Scientist: The target is 3-hydroxyacyl-[acyl-carrier-protein] dehydratase: MKDIESLLPHRKPFLFVDEIIRADEEGSESRYTFKPEEFFFKGHFPEYPVVPGVVLVETMAQAGGAALSSMGKFGNGALFFLATVDKVKLRAQVRPGDTVRIEVKNLRVSSQMIKQSGKIYVDDAVAAEAEWMCLVGKA

The starting binder is: GMFERLMEVLAENLDPQHFSFMYLMVIMLMDSLAALKAMDPDIDVEMSVSMEVDGKEFAVKITYKDGKLTFEFSSDNGEEIFRVEQ

Computed backbone of the complex, before any changes:
Amino acid sequence: MKDIESLLPHRKPFLFVDEIIRADEEGSESRYTFKPEEFFFKGHFPEYPVVPGVVLVETMAQAGGAALSSMGKFGNGALFFLATVDKVKLRAQVRPGDTVRIEVKNLRVSSQMIKQSGKIYVDDAVAAEAEWMCLVGKA
Amino acid sequence: GMFERLMEVLAENLDPQHFSFMYLMVIMLMDSLAALKAMDPDIDVEMSVSMEVDGKEFAVKITYKDGKLTFEFSSDNGEEIFRVEQ
């Protein structure tokens, strides 16, 4: 947990990675548990709390970025600006208390941009998948 | 305005759940654009979001080039192109 905050500029309540399980040149595997007290559940939706699809995309992008940082690809001041999100499929809902497994593939990585694809699993089922590109900047 | 026109077209083509996703993603991309412009006022960038719903692809493209902002919406199943520039 303290290791993740050394890898990303994000902090609670907008940090959605608990642990990087595996990271290599081809991709990564990460984990996060969505707690009932996450800020978005209060409004999305009060009678039917579910993780917003945009948060699932953010979760995958954070996991992919953290994994690359853990491999020494970027400095501690790096910022990632989501520019392209393609091929999004929202297959199942993710609920309070769910632990997700995040699988990311590195499609193209340079000092100025990251292109990755990913899937979020709840148990054995894919809940969401996407392909994305972030531009890399320094604060 | 142009954003409201885009939202009307999205609402006509997407169910409420997928509309909400697309709407929020467009807002997130516009926020990224604002940050990028603050860092480089002369930036040219092409941003996009696409999703697949029942085998059909829906996409929004946001282009900021030469200081001009363009929104495009398309669907592969009927090739509907909505385009507006400001």
């Amino acid at each position: 947990m303290k290791d993740i905050e050394s890898l990303l500029p994000h902090r609670k309540p907008f940090l959605f990675v608990d642990e990087i399980i595996r990271a290599d040149e081809e991709g990564s595997e990460s984990r996060y548990t969505f707690k009932p007290e996450e800020f978005f559940f209060k409004g999305h939706f009060p009678e039917y709390p579910v993780v917003p699809g945009v948060v699932l995309v953010e979760t995958m992008a954070q996991a992919g970025g953290a994994a690359l940082s853990s491999m020494g690809k970027f400095g501690n001041g790096a910022l990632f600006f989501l520019a392209t999100v393609d091929k999004v499929k929202l297959r199942a809902q993710v609920r309070p208390g769910d632990t997700v497994r995040i699988e990311v593939k590195n499609l193209r990585v340079s000092s100025q941009m990251i292109k990755q694809s990913g899937k979020i699993y709840v148990d054995d089922a894919v809940a969401a998948e996407a392909e994305w590109m972030c531009l890399v900047g320094k604060a | 305005g142009m954003f409201e026109r885009l939202m009307e077209v999205l609402a006509e083509n997407l169910d409420p759940q997928h509309f909400s996703f697309m709407y929020l993603m467009v807002i997130m991309l516009m926020d990224s654009l604002a940050a990028l412009k603050a860092m480089d006022p002369d930036i040219d960038v092409e941003m996009s979001v696409s999703m697949e719903v029942d085998g059909k692809e829906f996409a929004v493209k946001i282009t900021y080039k030469d200081g001009k902002l363009t929104f495009e919406f398309s669907s592969d199943n009927g090739e509907e192109i909505f385009r507006v520039e400001q």

All structures and effects here come from computation, not experiment. How does the candidate with L29I and L36V, both in the binder's second helix, fare?

Colleague: The predicted effect is negative, so the starting design remains the incumbent. Ile29 still rests against the target's Ala83, and Val36 against its Phe81 and Leu135. The unchanged partners don't explain the drop, though β-branched side chains may suit this helix less well than leucine.

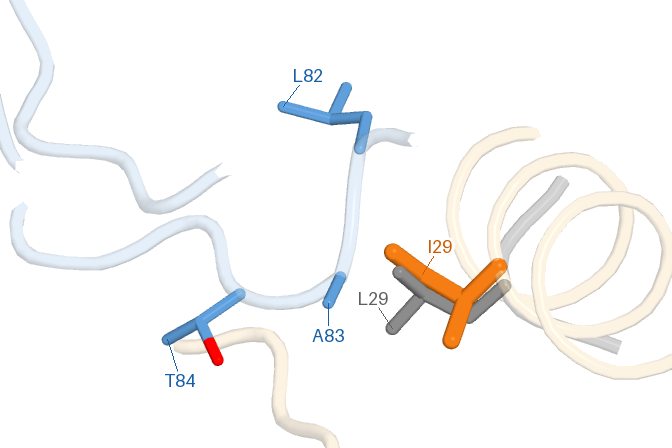
L29I beside target Leu82, Ala83 and Thr84, with the old side chain gray, the new one orange and target residues blue. Throughout, dashed lines are the polar contacts of just the one model drawn; the text counts only contacts that most of the models share.

Scientist: What about F21M, in the same helix?

Colleague: It is predicted to diminish binding. Phe21 nestles among the target's Gly53, Val54, Val57, Val88 and Leu90, whereas the methionine version cannot be placed reliably. A flexible chain probably fills this hydrophobic patch less well than a rigid ring. Phe21 stays.

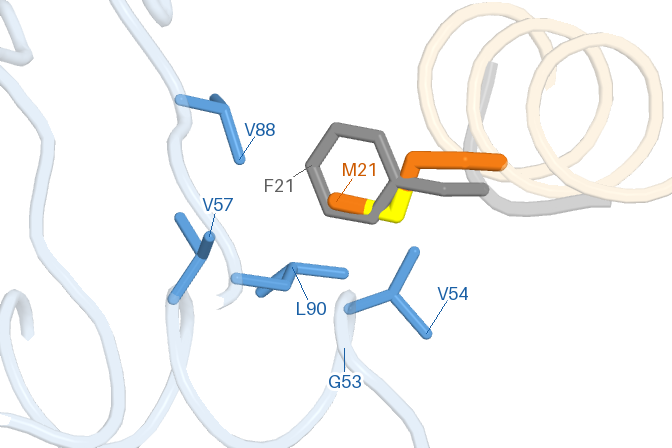
F21M with target Gly53, Val54, Val57, Val88 and Leu90.

Scientist: And M39D in that helix, with M51I in the first strand?

Colleague: The predicted effect is neutral, and neither is kept. Met39 lies against target Phe81 and Gly137, while aspartate only grazes target Lys138. Isoleucine preserves Met51's contact with target Val88.

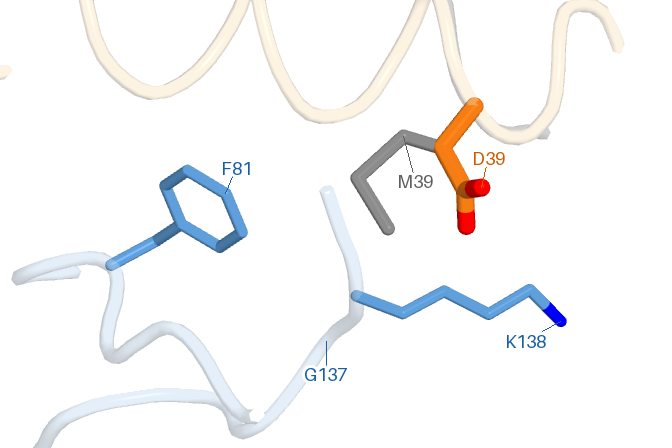
M39D near target Phe81, Gly137 and Lys138.

Scientist: How about S20R in the second helix, together with M51V?

Colleague: This pair is predicted to boost binding and becomes the incumbent. Ser20 has no lasting partner, but the longer arginine reaches target Phe45, and Val51 still meets target Val88. Meanwhile, binder Met28 leaves target Val54, and binder Ser50 loses its hydrogen bond to Asp86 and its backbone pairing with Lys87. Either swap could account for the gain.

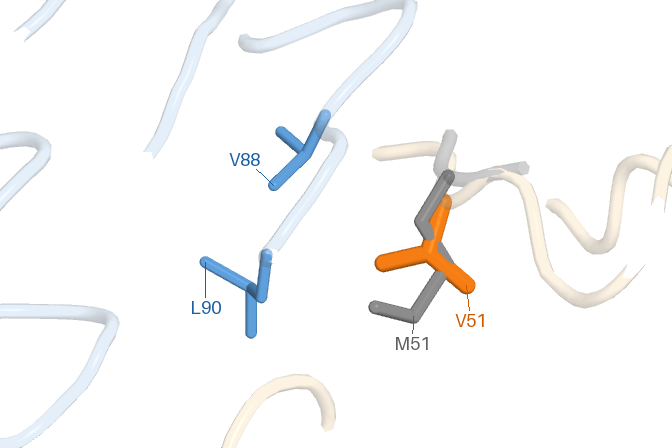
M51V beside target Val88 and Leu90.

Scientist: What does M39G do alone?

Colleague: Predicted binding is about the same, so the incumbent stands. Glycine gives up methionine's contact with target Phe81, which suggests that contact contributes little.

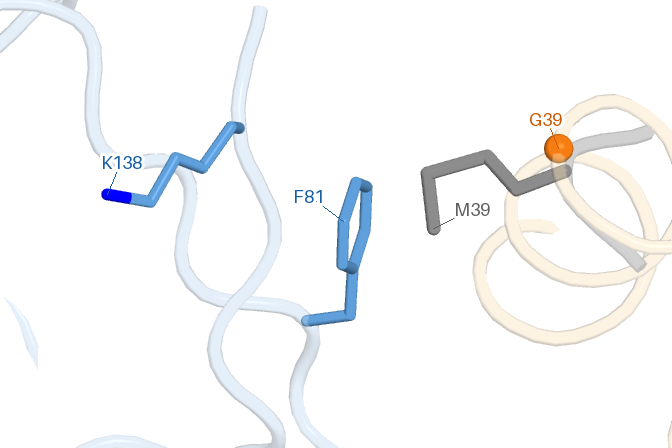
M39G with target Phe81 and Lys138.

Scientist: And R20A with L29G?

Colleague: The predicted effect is strongly negative, and both are dropped. In the incumbent, Arg20 touches target Phe45, and Leu29 covers target Leu82 and Ala83. The candidate has no dependable bound arrangement. Both swaps remove packing surface, and glycine may also loosen the helix.

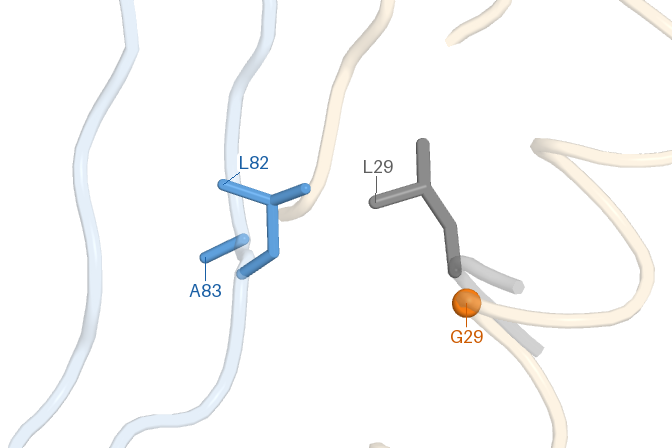
L29G beside target Leu82 and Ala83.

Scientist: What happens with F21H and S32I, both in the second helix?

Colleague: They are predicted to diminish binding sharply, leaving the binder's placement uncertain and the incumbent intact. Histidine brings polarity to Phe21's hydrophobic patch, while isoleucine lacks the hydroxyl that lets Ser32 hydrogen-bond to the backbone of target Leu82. Either might be costly.

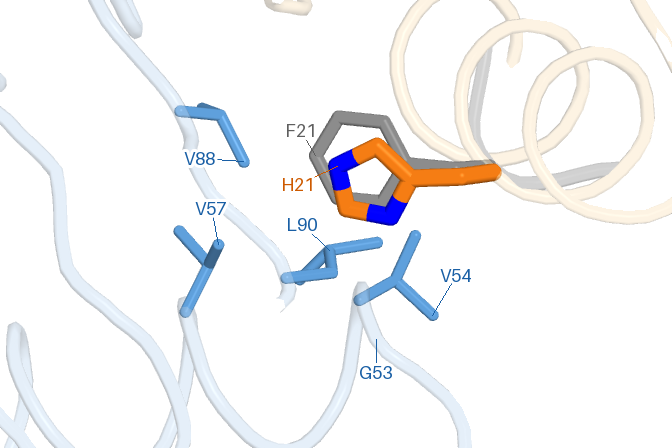
F21H, laid onto the earlier design's pose, with target Gly53, Val54, Val57, Val88 and Leu90.

Scientist: And F21W, paired with S48L in the first strand?

Colleague: Predicted binding falls steeply, so neither carries forward. No trustworthy complex emerges. Tryptophan may be too bulky for Phe21's site. Ser48 pairs through its backbone with target Ala83 and Val85 and hydrogen-bonds to Asp86, and leucine might crowd that strand junction.

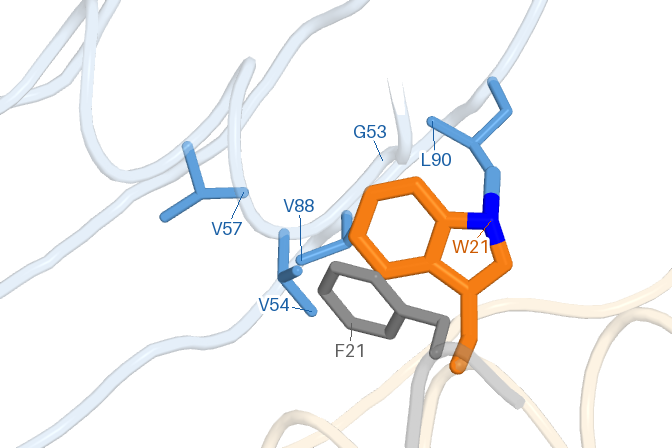
F21W among target Gly53, Val54, Val57, Val88 and Leu90.

Scientist: What about the helix swaps M25S and S32A?

Colleague: A large negative effect is predicted, and the incumbent holds. Met25 sits against target Val54 and Val85, which small, polar serine would probably cover poorly, and alanine cannot reproduce Ser32's hydrogen bond to target Leu82. The modelled complex is too uncertain to show what replaces those contacts.

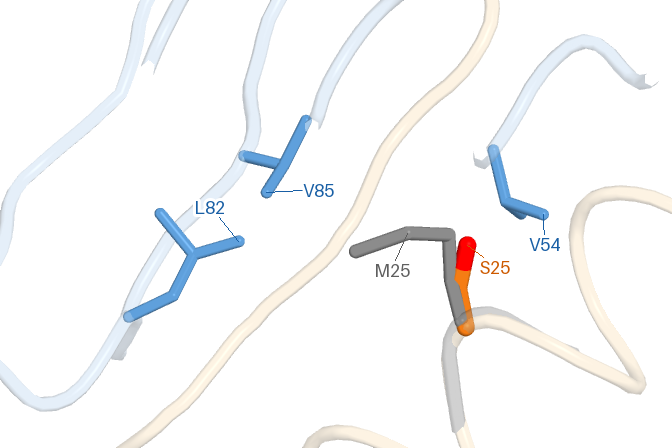
M25S near target Val54, Leu82 and Val85.

Scientist: How does S50T, in the first strand, compare?

Colleague: It is predicted to diminish binding, so serine stays. Ser50 pairs backbone to backbone with target Val85 and Val88 and also bonds to Lys87's backbone. Of these, threonine keeps only Val85, and it now touches and hydrogen-bonds to target Asp86, which loses its bond to binder Ser48. Binder Met28 and Val49 gain contacts with target Val54 and Val85, respectively, but the extra methyl seems to disturb the strand pairing.

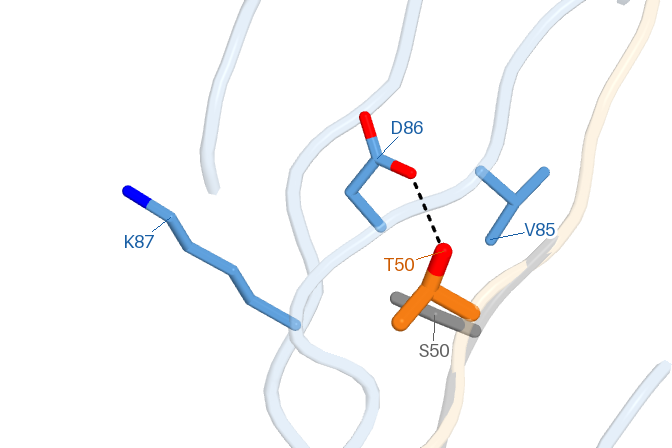
S50T alongside target Val85, Asp86 and Lys87.

Scientist: And F21H with L29A?

Colleague: The predicted effect is heavily negative, with no reliable docking, and the pair is discarded. Histidine again puts a polar ring at a nonpolar site, and alanine has less reach toward target Leu82 and Ala83. Their shares can't be separated.

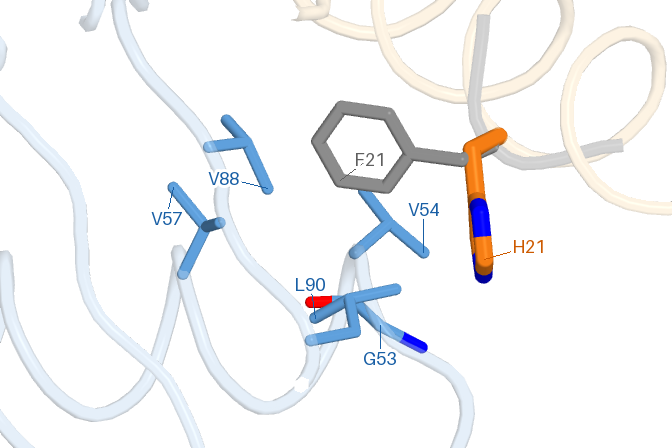
F21H facing target Gly53, Val54, Val57, Val88 and Leu90.

Scientist: What about A35E in the second helix, with S48G?

Colleague: Here the predicted effect is positive, giving a new incumbent. Glu35 touches target Phe81, as alanine does. Gly48 gives up the hydrogen bond to target Asp86 but keeps the backbone pairing with Ala83 and Val85, so the serine hydroxyl appears dispensable. Binder Met28 regains target Val54, and binder Ser50 recovers its backbone pairing with Lys87. Better seating may explain the gain, though neither swap is isolated.

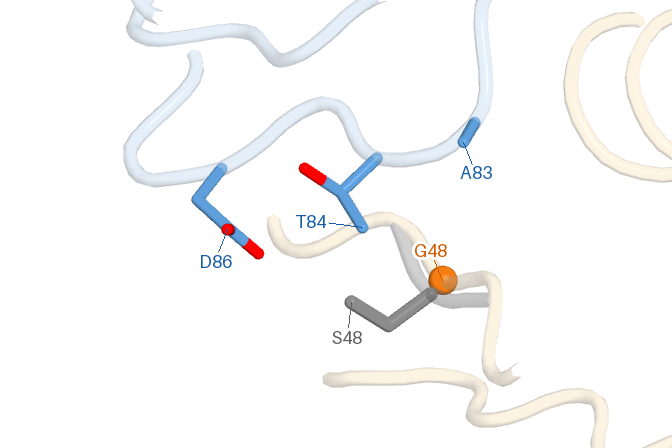
S48G next to target Ala83, Thr84 and Asp86.

Scientist: And S32N by itself?

Colleague: That swap is predicted to boost binding and joins the incumbent. Asparagine retains the hydrogen bond to target Leu82's backbone and also leans on Phe81. The larger polar side chain apparently does both jobs, outweighing the lost contacts of binder Met28 with target Val54 and binder Leu29 with target Leu82.

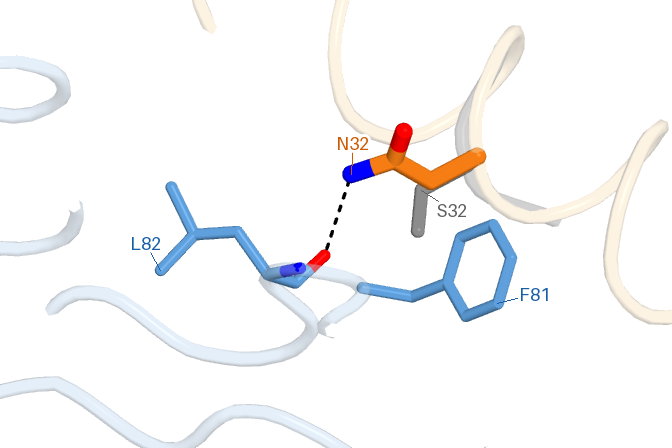
S32N with target Phe81 and Leu82.

Scientist: What does M30L do in that helix?

Colleague: Essentially no change is predicted, and Met30 stays. Neither side chain engages the target consistently. Elsewhere, binder Leu29 regains target Leu82, while binder Met39 slips off target Gly137.

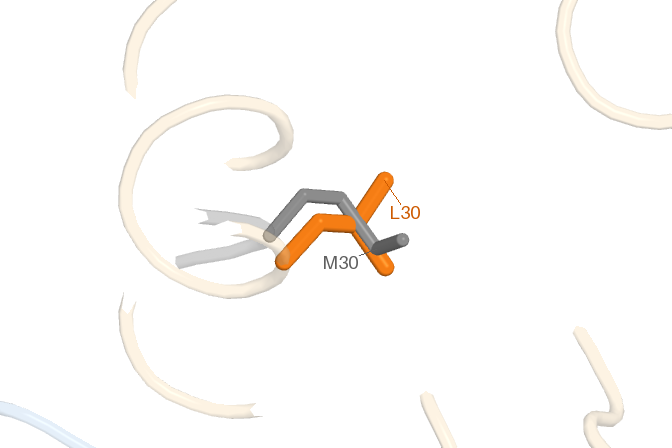
M30L, with no target residue close enough to be drawn.

Scientist: And M47A in the first strand, with E57D in the second?

Colleague: Together they are predicted to diminish binding, so both are set aside. Ala47 still touches target Ala83, though presumably with less surface than methionine, and position 57 has no stable target partner either way. Binder Val45 picks up target Leu135, but binder Ser50 loses its backbone pairing with Lys87. The contacts don't single out a cause.

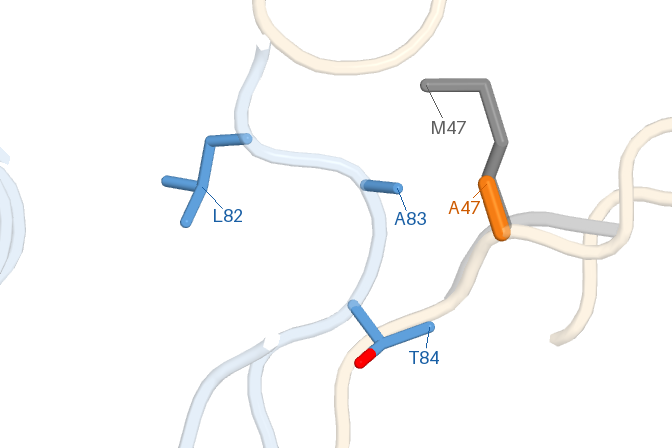
M47A beside target Leu82, Ala83 and Thr84.

Scientist: How about L24D and A38K, both in the second helix?

Colleague: Their predicted effect is positive, and both are kept. Asp24 contacts target Val54, as leucine does, position 38 makes no lasting target contact before or after, and binder Met28 returns to Val54. That recovered packing may help, but the contacts don't explain why a charge is accepted beside valine.

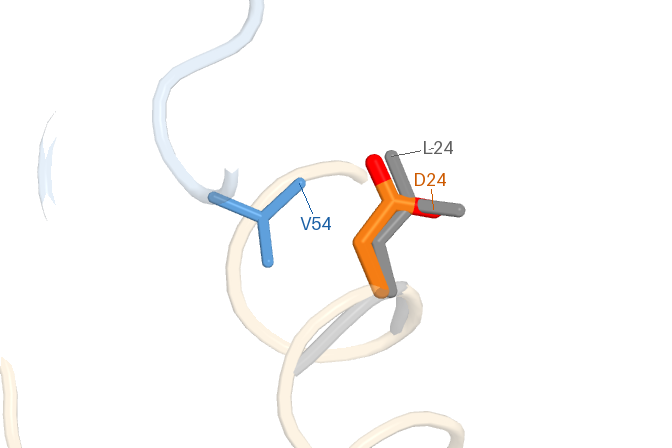
L24D next to target Val54.

Scientist: Which design is best overall?

Colleague: That last candidate, which is predicted to bind far better than the start. It carries S20R, L24D, S32N, A35E, A38K, S48G and M51V, although Arg20 no longer shows a steady contact with target Phe45.

Its sequence is: GMFERLMEVLAENLDPQHFRFMYDMVIMLMDNLAELKKMDPDIDVEMGVSVEVDGKEFAVKITYKDGKLTFEFSSDNGEEIFRVEQ

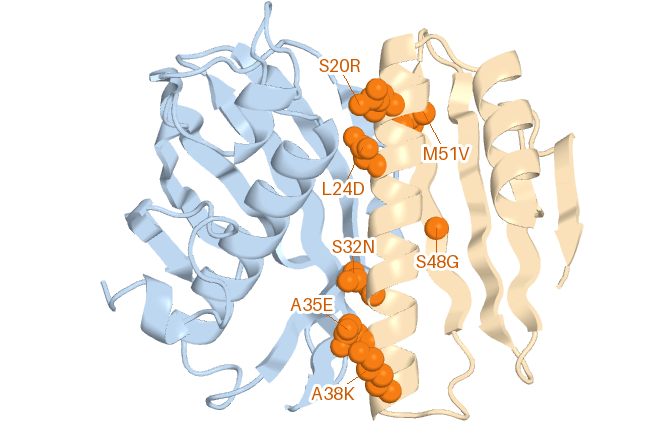
The whole final complex, with the target pale blue, the binder pale orange and side chains that differ from the start as orange spheres.

Scientist: So what does this target want from a binder?

Colleague: The predictions favor a helix covering its hydrophobic surface and a strand pairing with its backbone from Ala83 to Val88. On the binder's helix, they favor phenylalanine at 21, since every candidate replacing it fares worse, supported by nonpolar Met25, Leu29 and Leu36, whose evidence comes only from paired swaps. Position 32 does best with asparagine, which bonds to the target's backbone while touching its Phe81.

On the binder's strand, they favor serine over threonine at 50 and accept glycine at 48. Met47 and Val51 supply nonpolar packing, and Glu52, never varied, pairs with target Val88 and forms a salt bridge with Lys89. Binder positions 30 and 39 look tolerant. The predictions argue against replacing Phe21, trimming the side chains at 25, 29 or 47, removing the hydrogen bond at 32, or adding bulk at 48 or 50, where the strands meet.